Client: How does an antibody hold a patch where acidic and basic side chains lie among aromatic rings and exposed backbone? My target is the divalent-cation tolerance protein CutA from Euryhalocaulis.

Target sequence: MSEHRLIYSTWPDAEAAEAAARTVIAEKLAGCANILPGAVSVFQWEGKTMRDPECIMLFKTTAGSAETLIRRLAGLHPYDVPALSAIPLDEAASHAPYLAWLDESCGA

Starting Fv: VH: EVQLVESGGGLIQPGGSLRLSCAASGLDFKYTTLSWVRQAPGKGLEWVSVIYPKRGTYYADSVKGRFTISRDNSKNTLYLQMNSLRAEDTAVYYCARLKDNFMSWGQGTLVTVSS VL: DIQMTQSPSSLSASVGDRVTITCQASQDIRYYLNWYQQKPGKAPKLLIYDASFLQTGVPSRFSGSGSGTDFTFTISSLQPEDIATYYCQQYYSLVRTFGQGTRLEIK

The predicted pose of the binder on its target:
């Protein structure tokens, strides 16, 4: 059973992403957030194929914090139905000192 | 402060059409999920339709094919086009923002369908 | 569509009583369930979100519990102002649906 999560998310811009990241890091809901500007999202809307510029943000956290983190991010997010996807980390293959650092960085 | 104000209700004959409007303020309209919810006199709440920005529109089976939800971002206004109205469509129609940990409702507009 | 079934449809209780209302979903909806209070002539008010979290400004006598398909709403000590109809509502799916409501009256 995985004890650590990568949270994939998309944001309208880097300013919104960084504001949310600063909040949840300060609240110890994640150890780190990586902000990747320059994404283009392609999707169907009203019968048309749309493209929007977006920012991807990746959070590194623990299984114990992930649900609280996702709820907190949903409340901070400018979208009402944002992409917030939890991906389990492979415990055996991941770098153990980094996972231990996540355990120290997250917690109620 | 989020405000939602419905209008366009009234008395209409079966088979007729009405368009409801919901003027929204105090929210980021283009990212906001908005719904129509109705309540027949003395009855419970019935979800009617929702528009998720960039995700799609969805309808209750009871209105599918007859009602169309739409929005105009330049006017911060949600619409419900109601066609082929039936007596069972008689209700107060609410515009609502339905988010995970927050909800705002308008005061409602009455639609009465009778001959 | 996910069907939401509330029990009971109505109930009467005395001030100070513990009141329990249940809601059953036709499929697993995890925690994506809200509880609303509607007083006559007014729009519904959110009381409990995500099955168990109290909305800001809501008295602590209100609570919710459950996950999956079975959910419980409780008023620990009924007050006169709690006369209302209570609704559960799922938002697990994009087609959001309400329970049929529970009318609560004071004896």
């Amino acid at each position: 059973m995985s004890e650590h999560r990568l949270i994939y998310s998309t944001w309208p811009d880097a300013e919104a992403a960084e504001a949310a990241a600063r909040t949840v890091i300060a609240e110890k809901l994640a150890g780190c957030a990586n902000i990747l500007p320059g994404a283009v999202s392609v999707f169907q809307w009203e019968g048309k194929t749309m493209r929007d510029p977006e920012c991807i943000m990746l959070f590194k956290t623990t299984a114990g914090s992930a649900e609280t983190l996702i709820r907190r991010l949903a409340g901070l997010h400018p979208y009402d139905v944002p992409a917030l996807s939890a991906i389990p980390l492979d415990e055996a293959a991941s770098h153990a000192p980094y996972l231990a650092w996540l355990d120290e960085s997250c917690g109620a | 402060e989020v405000q939602l104000v419905e209008s366009g209700g009234g008395l209409i004959q079966p088979g007729g059409s009405l368009r409801l409007s919901c003027a929204a303020s105090g929210l980021d309209f283009k990212y906001t999920t908005l719904s129509w919810v109705r309540q027949a006199p003395g009855k419970g709440l019935e979800w009617v339709s929702v528009i998720y920005p960039k995700r799609g529109t969805y309808y209750a089976d009871s209105v599918k094919g007859r009602f169309t939800i739409s929005r105009d971002n330049s006017k911060n206004t949600l619409y419900l086009q109601m066609n082929s109205l039936r007596a069972e469509d008689t209700a107060v129609y609410y515009c609502a923002r339905l988010k995970d940990n927050f909800m705002s409702w308008g005061q409602g507009t009455l639609v009465t369908v009778s001959s | 569509d996910i069907q939401m079934t509330q029990s009971p449809s109505s109930l009467s209780a005395s001030v100070g009583d513990r009141v329990t209302i249940t809601c059953q979903a036709s499929q697993d909806i995890r925690y994506y369930l809200n509880w609303y209070q509607q007083k006559p002539g007014k729009a519904p008010k959110l009381l409990i979100y995500d099955a168990s979290f109290l909305q800001t400004g809501v008295p602590s006598r209100f609570s919710g519990s459950g996950s999956g398909t079975d959910f419980t709403f409780t008023i620990s000590s009924l007050q006169p102002e709690d006369i209302a109809t209570y609704y559960c509502q799922q938002y697990y799916s994009l087609v959001r649906t309400f329970g049929q409501g529970t009318r609560l009256e004071i004896k």

Consultant: Burying polar groups costs them their water, so they need replacement partners, while nonpolar surfaces need a close fit. The starting heavy chain meets the target's loop from P78 to V81 and strand residues F43, W45 and D52; the light chain meets E67 and R71 on a helix. Numbering is sequential along each chain, rather than by an antibody scheme. All structures and binding effects here are computed, not measured.

Client: Heavy I51 rests on target W45, and light Y31 on target E67 and R71. Is predicted binding diminished in a mutant with I to L at heavy position 51 and Y to K at light position 31?

Consultant: Yes, it is predicted to be diminished, so the start remains the running best. No reliable bound arrangement emerges. Lysine may be unwelcome beside R71, but neither edit can be singled out.

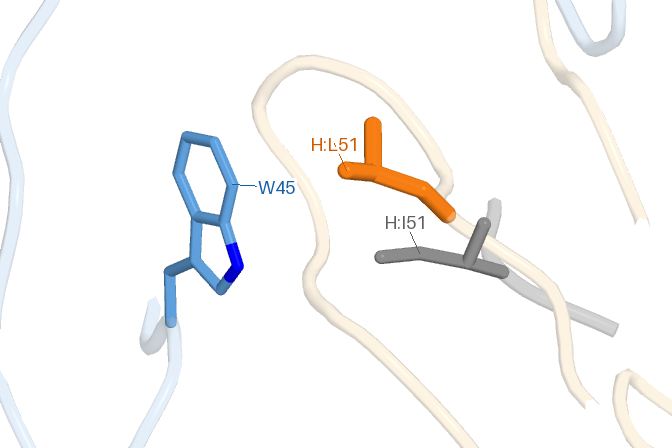
The edit I to L at heavy position 51 is shown near target W45, with the old side chain gray, the new one orange and target residues blue. Throughout, dashed lines are the polar contacts of just the one model drawn; the discussion ignores those that don't recur across predictions.

Client: Heavy P53 only grazes target W45. If the binder carried P to H at that position, would binding get stronger?

Consultant: Yes, it is predicted to get stronger, and this mutant becomes the running best. The histidine lies against target Y79, and heavy K54 gains a salt bridge to target E54. Ring contact probably helps, and removing proline may let the loop settle differently.

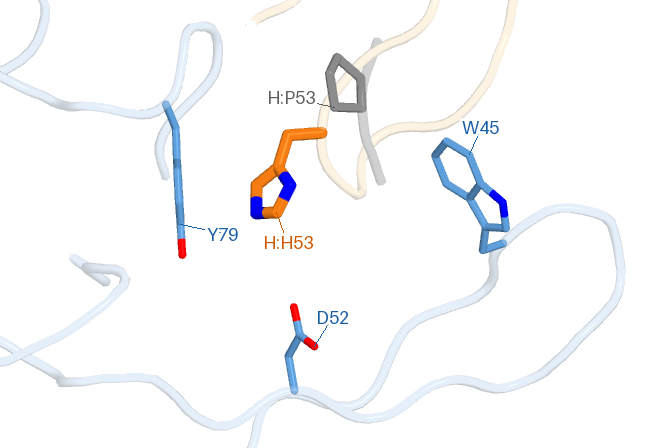
The edit P to H at heavy position 53 is shown with target W45, D52 and Y79.

Client: Heavy G56 brushes target W45, while light Y31 covers target E67 and R71. Would G to S at heavy position 56, with Y to S at light position 31, compromise the hold?

Consultant: Yes, the modelled hold loosens, so both are dropped. Light S31 has no lasting contact, heavy S56 still only brushes W45, and heavy I51 leaves that ring. Lost tyrosine packing and a shifted heavy loop could both contribute.

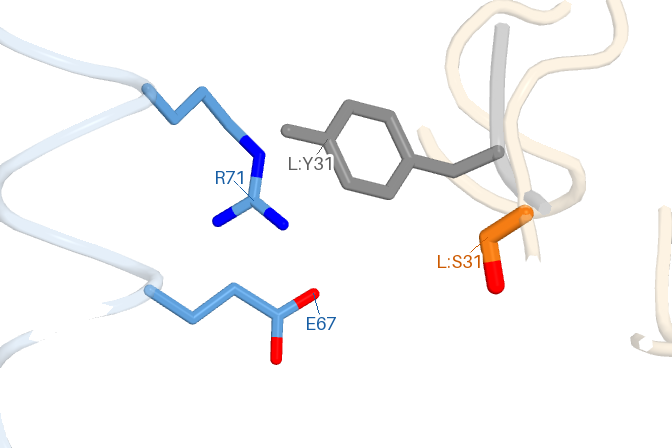
The edit Y to S at light position 31 is shown with target E67 and R71.

Client: Heavy K54 lies on target F43 and pairs with target D52 and E54; heavy F102 has no steady contact. Does K to R at heavy position 54, with F to L at heavy position 102, weaken or strengthen the grip?

Consultant: Neither; the predicted grip is essentially unchanged, and the running best stands. The arginine keeps F43 and the E54 salt bridge, though not the one to D52, and the leucine stays clear of the target. Preserving the charge may be enough.

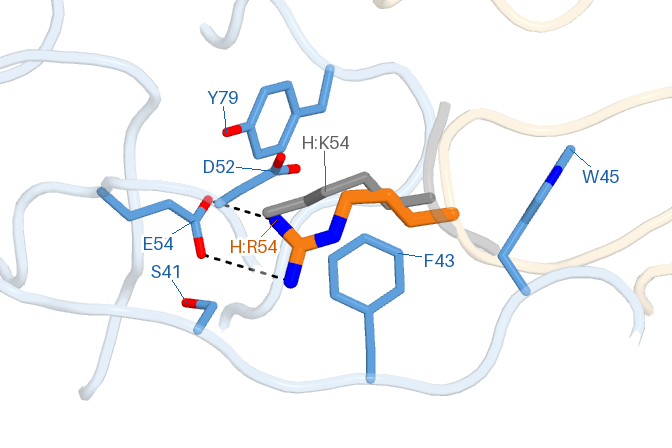
The edit K to R at heavy position 54 is shown with target F43, D52 and E54.

Client: What is the net effect of K to R at heavy position 54 alone, replacing the lysine that meets those same three target residues?

Consultant: No net effect is predicted, so lysine stays. Here arginine keeps both salt bridges and the F43 contact. Either residue seems to serve, offering a hydrocarbon stem for the ring and a positive tip for the acids.

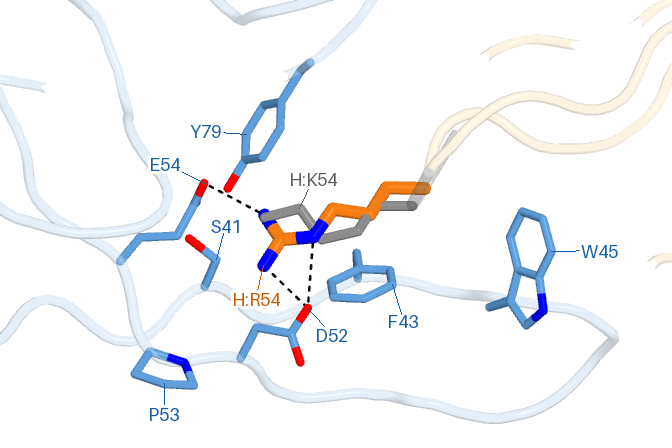
The lone edit K to R at heavy position 54 is shown with target F43, D52 and E54.

Client: How is the favourability of binding affected by G to V at heavy position 56, where glycine skims target W45?

Consultant: It goes down in the prediction, and glycine is kept. Valine gets no better purchase on W45, heavy I51 loses that ring, and heavy R55 loses its hydrogen bond to the backbone of target V81. The loop may need a backbone shape that glycine adopts easily.

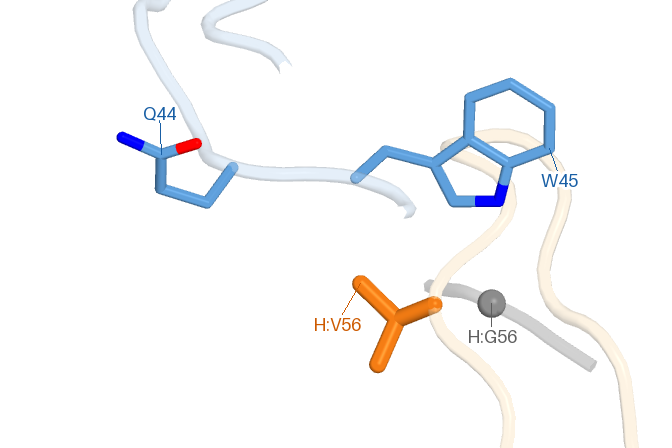
The edit G to V at heavy position 56 is shown with target Q44 and W45.

Client: Light F53 leans on target R71. Is binding diminished by F to D at that position?

Consultant: No, predicted binding is about the same, and the running best keeps phenylalanine. Aspartate forms a salt bridge with R71, while light D50 stops packing there. The exchange seems even, perhaps because water competes for the charges.

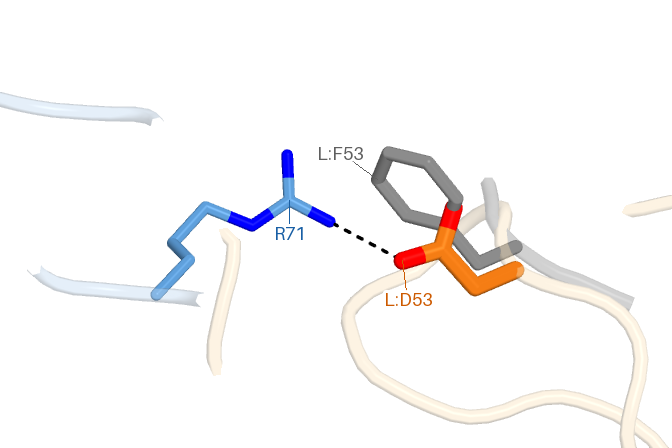
The edit F to D at light position 53 is shown with target R71.

Client: If the binder carried only Y to V at light position 31, replacing the ring on target E67 and R71, would binding get stronger?

Consultant: No, it is expected to weaken instead, so tyrosine stays. Valine makes no steady contact and is probably too short to reach the helix. As a lone edit, this is direct evidence that the tyrosine contributes in the model.

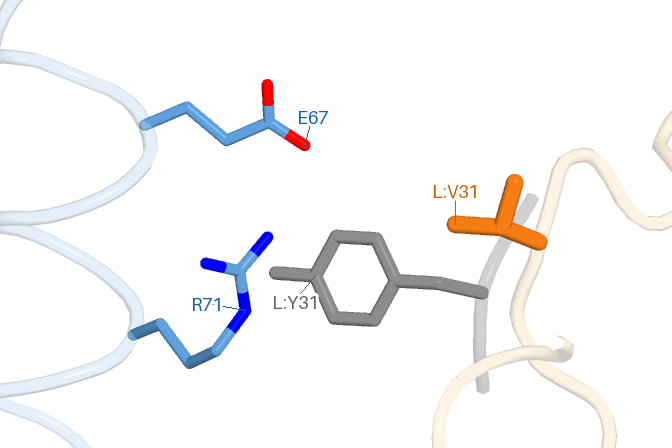
The edit Y to V at light position 31 is shown with target E67 and R71.

Client: Heavy G56 skims target W45, and light D50 packs and forms a salt bridge with target R71. Would G to N at heavy position 56, with D to G at light position 50, compromise the hold?

Consultant: Yes, the prediction is a poorer hold, and neither is kept. Light G50 hardly reaches R71, heavy N56 only skims W45, and heavy I51 again loses that ring. The missing charge pair, the altered loop or both could be responsible.

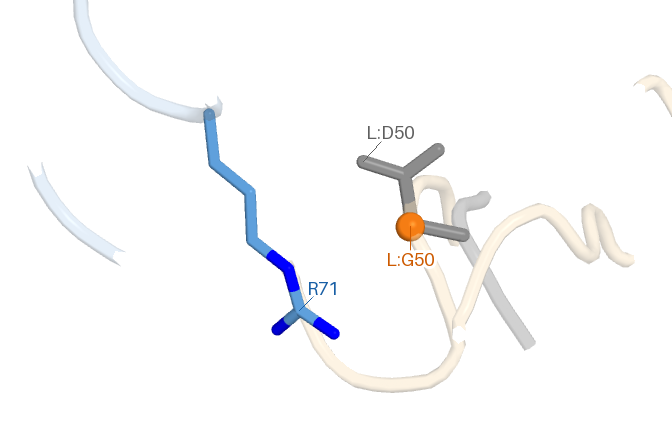
The edit D to G at light position 50 is shown with target R71.

Client: Heavy R55 touches target V81 and hydrogen bonds to its backbone; heavy D100 has no stable contact. Does R to L at heavy position 55, with D to N at heavy position 100, weaken or strengthen the grip?

Consultant: It strengthens the predicted grip, giving a new running best. Leucine packs on V81 without the hydrogen bond, and asparagine has no stable contact. At target D80, heavy Y31 gains a backbone hydrogen bond while heavy T33 loses one of its bonds. Leucine may suit the nonpolar valine, and removing an acid may ease repulsion from D80, but the credit cannot be divided.

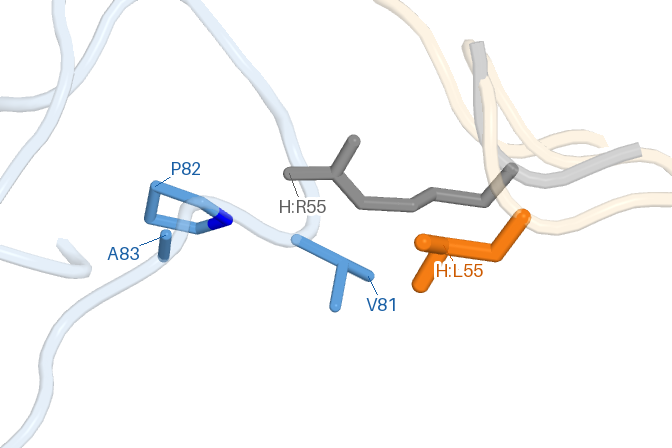
The edit R to L at heavy position 55 is shown with target V81, P82 and A83.

Client: Light Y31 lies on target E67 and R71, and light D50 pairs with R71. What is the net effect of Y to F at light position 31 with D to L at light position 50?

Consultant: A large net loss in predicted binding, so both are discarded. Phenylalanine keeps only E67, and leucine touches R71 without a salt bridge. Together they may crowd that arginine with nonpolar groups while leaving its charge unpaired.

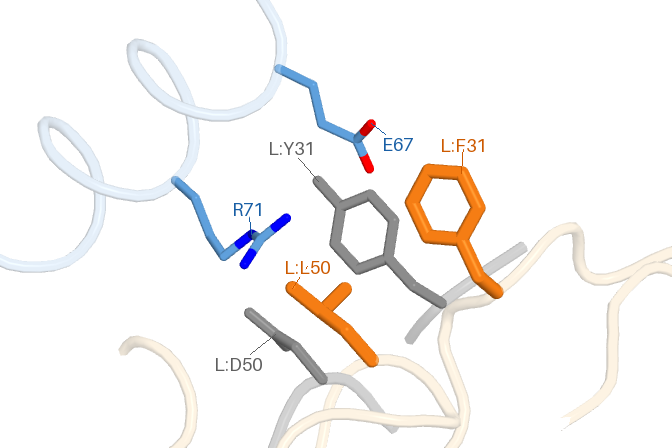
The edits Y to F at light position 31 and D to L at light position 50 are shown with target E67 and R71.

Client: Heavy Y31 sits on target P12, P78 and Y79 and bonds backbone to backbone with D80; heavy F102 now grazes target G75. How do Y to G at heavy position 31 and F to S at heavy position 102 affect the favourability of binding?

Consultant: The computed favourability goes down, and the running best stands. Glycine keeps the backbone bond but none of the ring packing, and serine loses touch with the target. The missing tyrosine is a plausible cause, though this pair cannot isolate it.

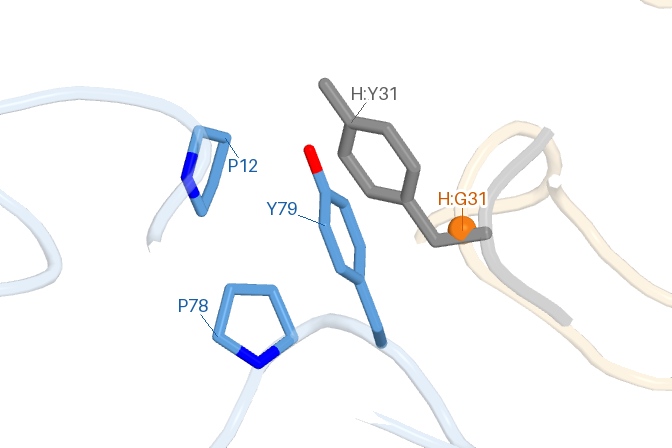
The edit Y to G at heavy position 31 is shown with target P12, P78 and Y79.

Client: Is binding diminished by Y to D alone at heavy position 31, replacing that ring on target P12, P78 and Y79?

Consultant: Yes, it is diminished in the model, so tyrosine stays. Aspartate touches only Y79. Heavy T33 and R97 lose their hydrogen bond and salt bridge to target D80, although light R30 gains a salt bridge to target E67. A small acid probably covers the prolines poorly and may repel D80.

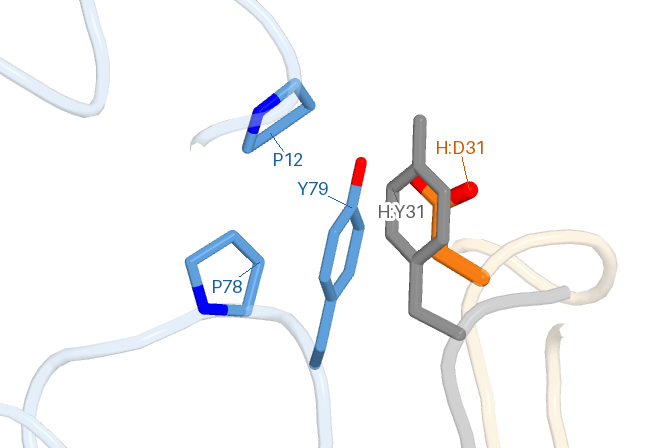
The edit Y to D at heavy position 31 is shown with target P12, P78 and Y79.

Client: Light Y49, in the framework, has no consistent target contact. If the binder carried Y to W there, would binding get stronger?

Consultant: No, predicted binding stays about the same, and the edit is left out. Tryptophan reaches target R71, but that arginine already has several partners, so another may add little.

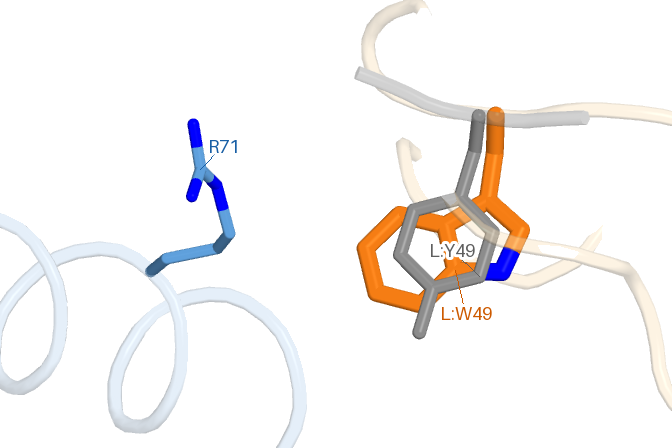
The edit Y to W at light position 49 is shown with target R71.

Client: Heavy T33 packs on target D80 and hydrogen bonds to it through its own backbone. Would T to I at that position compromise the hold?

Consultant: Yes, the predicted hold is far weaker, so threonine stays. Isoleucine keeps both contacts and adds target V81, while light D50 stops packing on target R71. These contacts do not explain so large a loss; a bulkier nonpolar group may sit badly against the charge of D80.

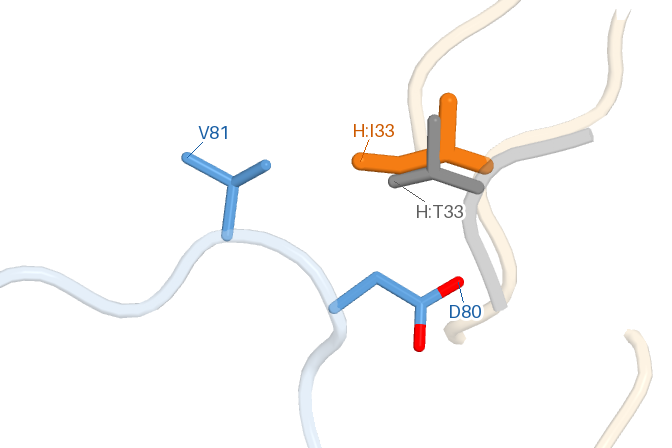
The edit T to I at heavy position 33 is shown with target D80 and V81.

Client: Heavy T32 also lies against target D80. Does T to A at that position weaken or strengthen the grip?

Consultant: It strengthens the modelled grip, and this mutant becomes the running best. Alanine scarcely meets D80, heavy T57 now packs on target W45, and light D50 no longer packs on target R71. Less bulk may let the heavy loops seat better, though the contacts give no clear explanation.

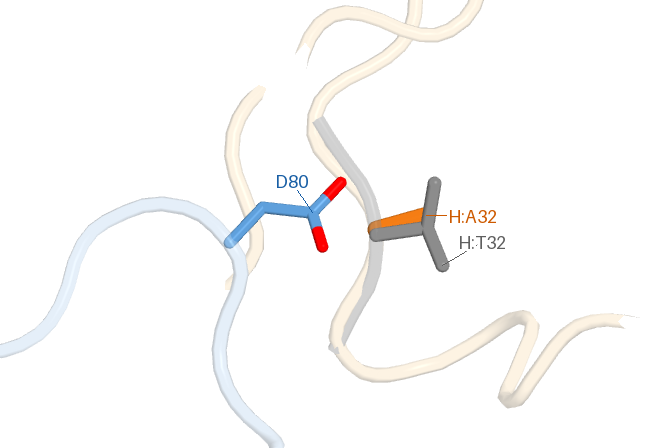
The edit T to A at heavy position 32 is shown with target D80.

Client: Heavy D28 has no lasting contact, and light F53 rests on target R71. What is the net effect of D to N at heavy position 28 with F to K at light position 53?

Consultant: No net effect is predicted, and neither is carried forward. Asparagine just brushes target P78, while lysine brings a like charge close to R71. Both may be tolerated, or their effects may cancel.

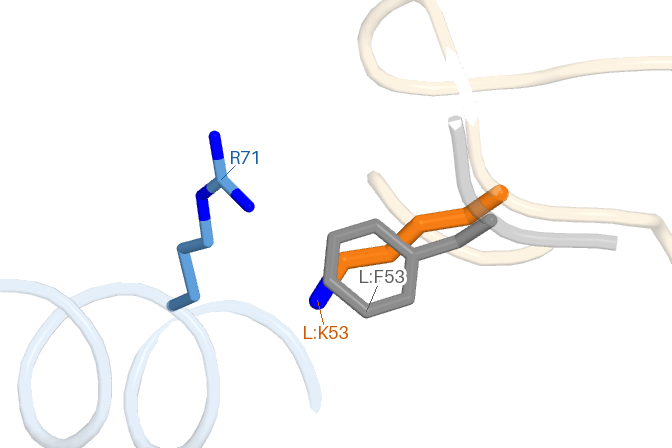
The edit F to K at light position 53, from the paired mutant, is shown with target R71.

Client: How is the favourability of binding affected by F to K alone at light position 53, replacing the ring on target R71?

Consultant: It is essentially unaffected in the prediction, so phenylalanine stays. Lysine packs on R71 despite their like charges. Since aspartate is also tolerated, this position is probably exposed enough for water to soften charge effects.

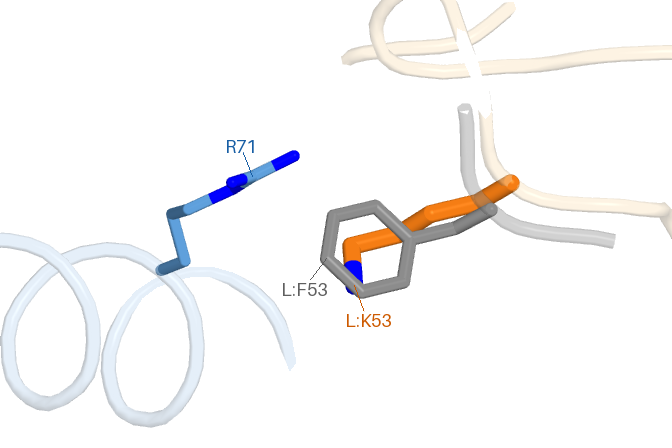
The lone edit F to K at light position 53 is shown with target R71.

Client: Which design is best overall?

Consultant: The one with four heavy chain edits: T to A at position 32, P to H at position 53, R to L at position 55 and D to N at position 100. It is predicted to bind far better than the start, with moderate confidence in the modelled interface.

Final Fv: VH: EVQLVESGGGLIQPGGSLRLSCAASGLDFKYATLSWVRQAPGKGLEWVSVIYHKLGTYYADSVKGRFTISRDNSKNTLYLQMNSLRAEDTAVYYCARLKNNFMSWGQGTLVTVSS VL: DIQMTQSPSSLSASVGDRVTITCQASQDIRYYLNWYQQKPGKAPKLLIYDASFLQTGVPSRFSGSGSGTDFTFTISSLQPEDIATYYCQQYYSLVRTFGQGTRLEIK

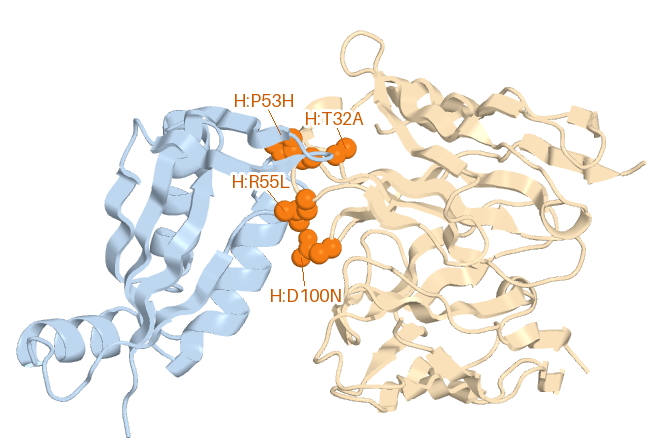
The whole final complex is shown with the target pale blue, the binder pale orange and side chains that differ from the start as orange spheres.

Client: So what does this target want from a binder?

Consultant: The predictions favor a close fit around its loop from P78 to V81. Heavy Y31 covers target P12, P78 and Y79, heavy H53 adds a ring against Y79, and heavy Y52 and L55 cover V81. Target D80 takes backbone hydrogen bonds from heavy Y31 and T33 and a salt bridge from heavy R97, with heavy K99 alongside. Nearby, they favor a small residue at heavy position 32; neutral heavy N100, which ends up against target A74, is supported only together with L55.

On the strands, they favor lysine or arginine at heavy position 54 for target F43, D52 and E54, and glycine at heavy position 56, with heavy I51 and T57 on target W45. On the helix, they favor light Y31 against target E67 and R71, while light position 53 accepts a ring or either charge.

They argue against shrinking either Y31, replacing heavy G56, or putting isoleucine at heavy position 33. Keeping light D50 is prudent, though it is never edited alone and its salt bridge is absent from the final model. An added contact does not by itself improve predicted binding.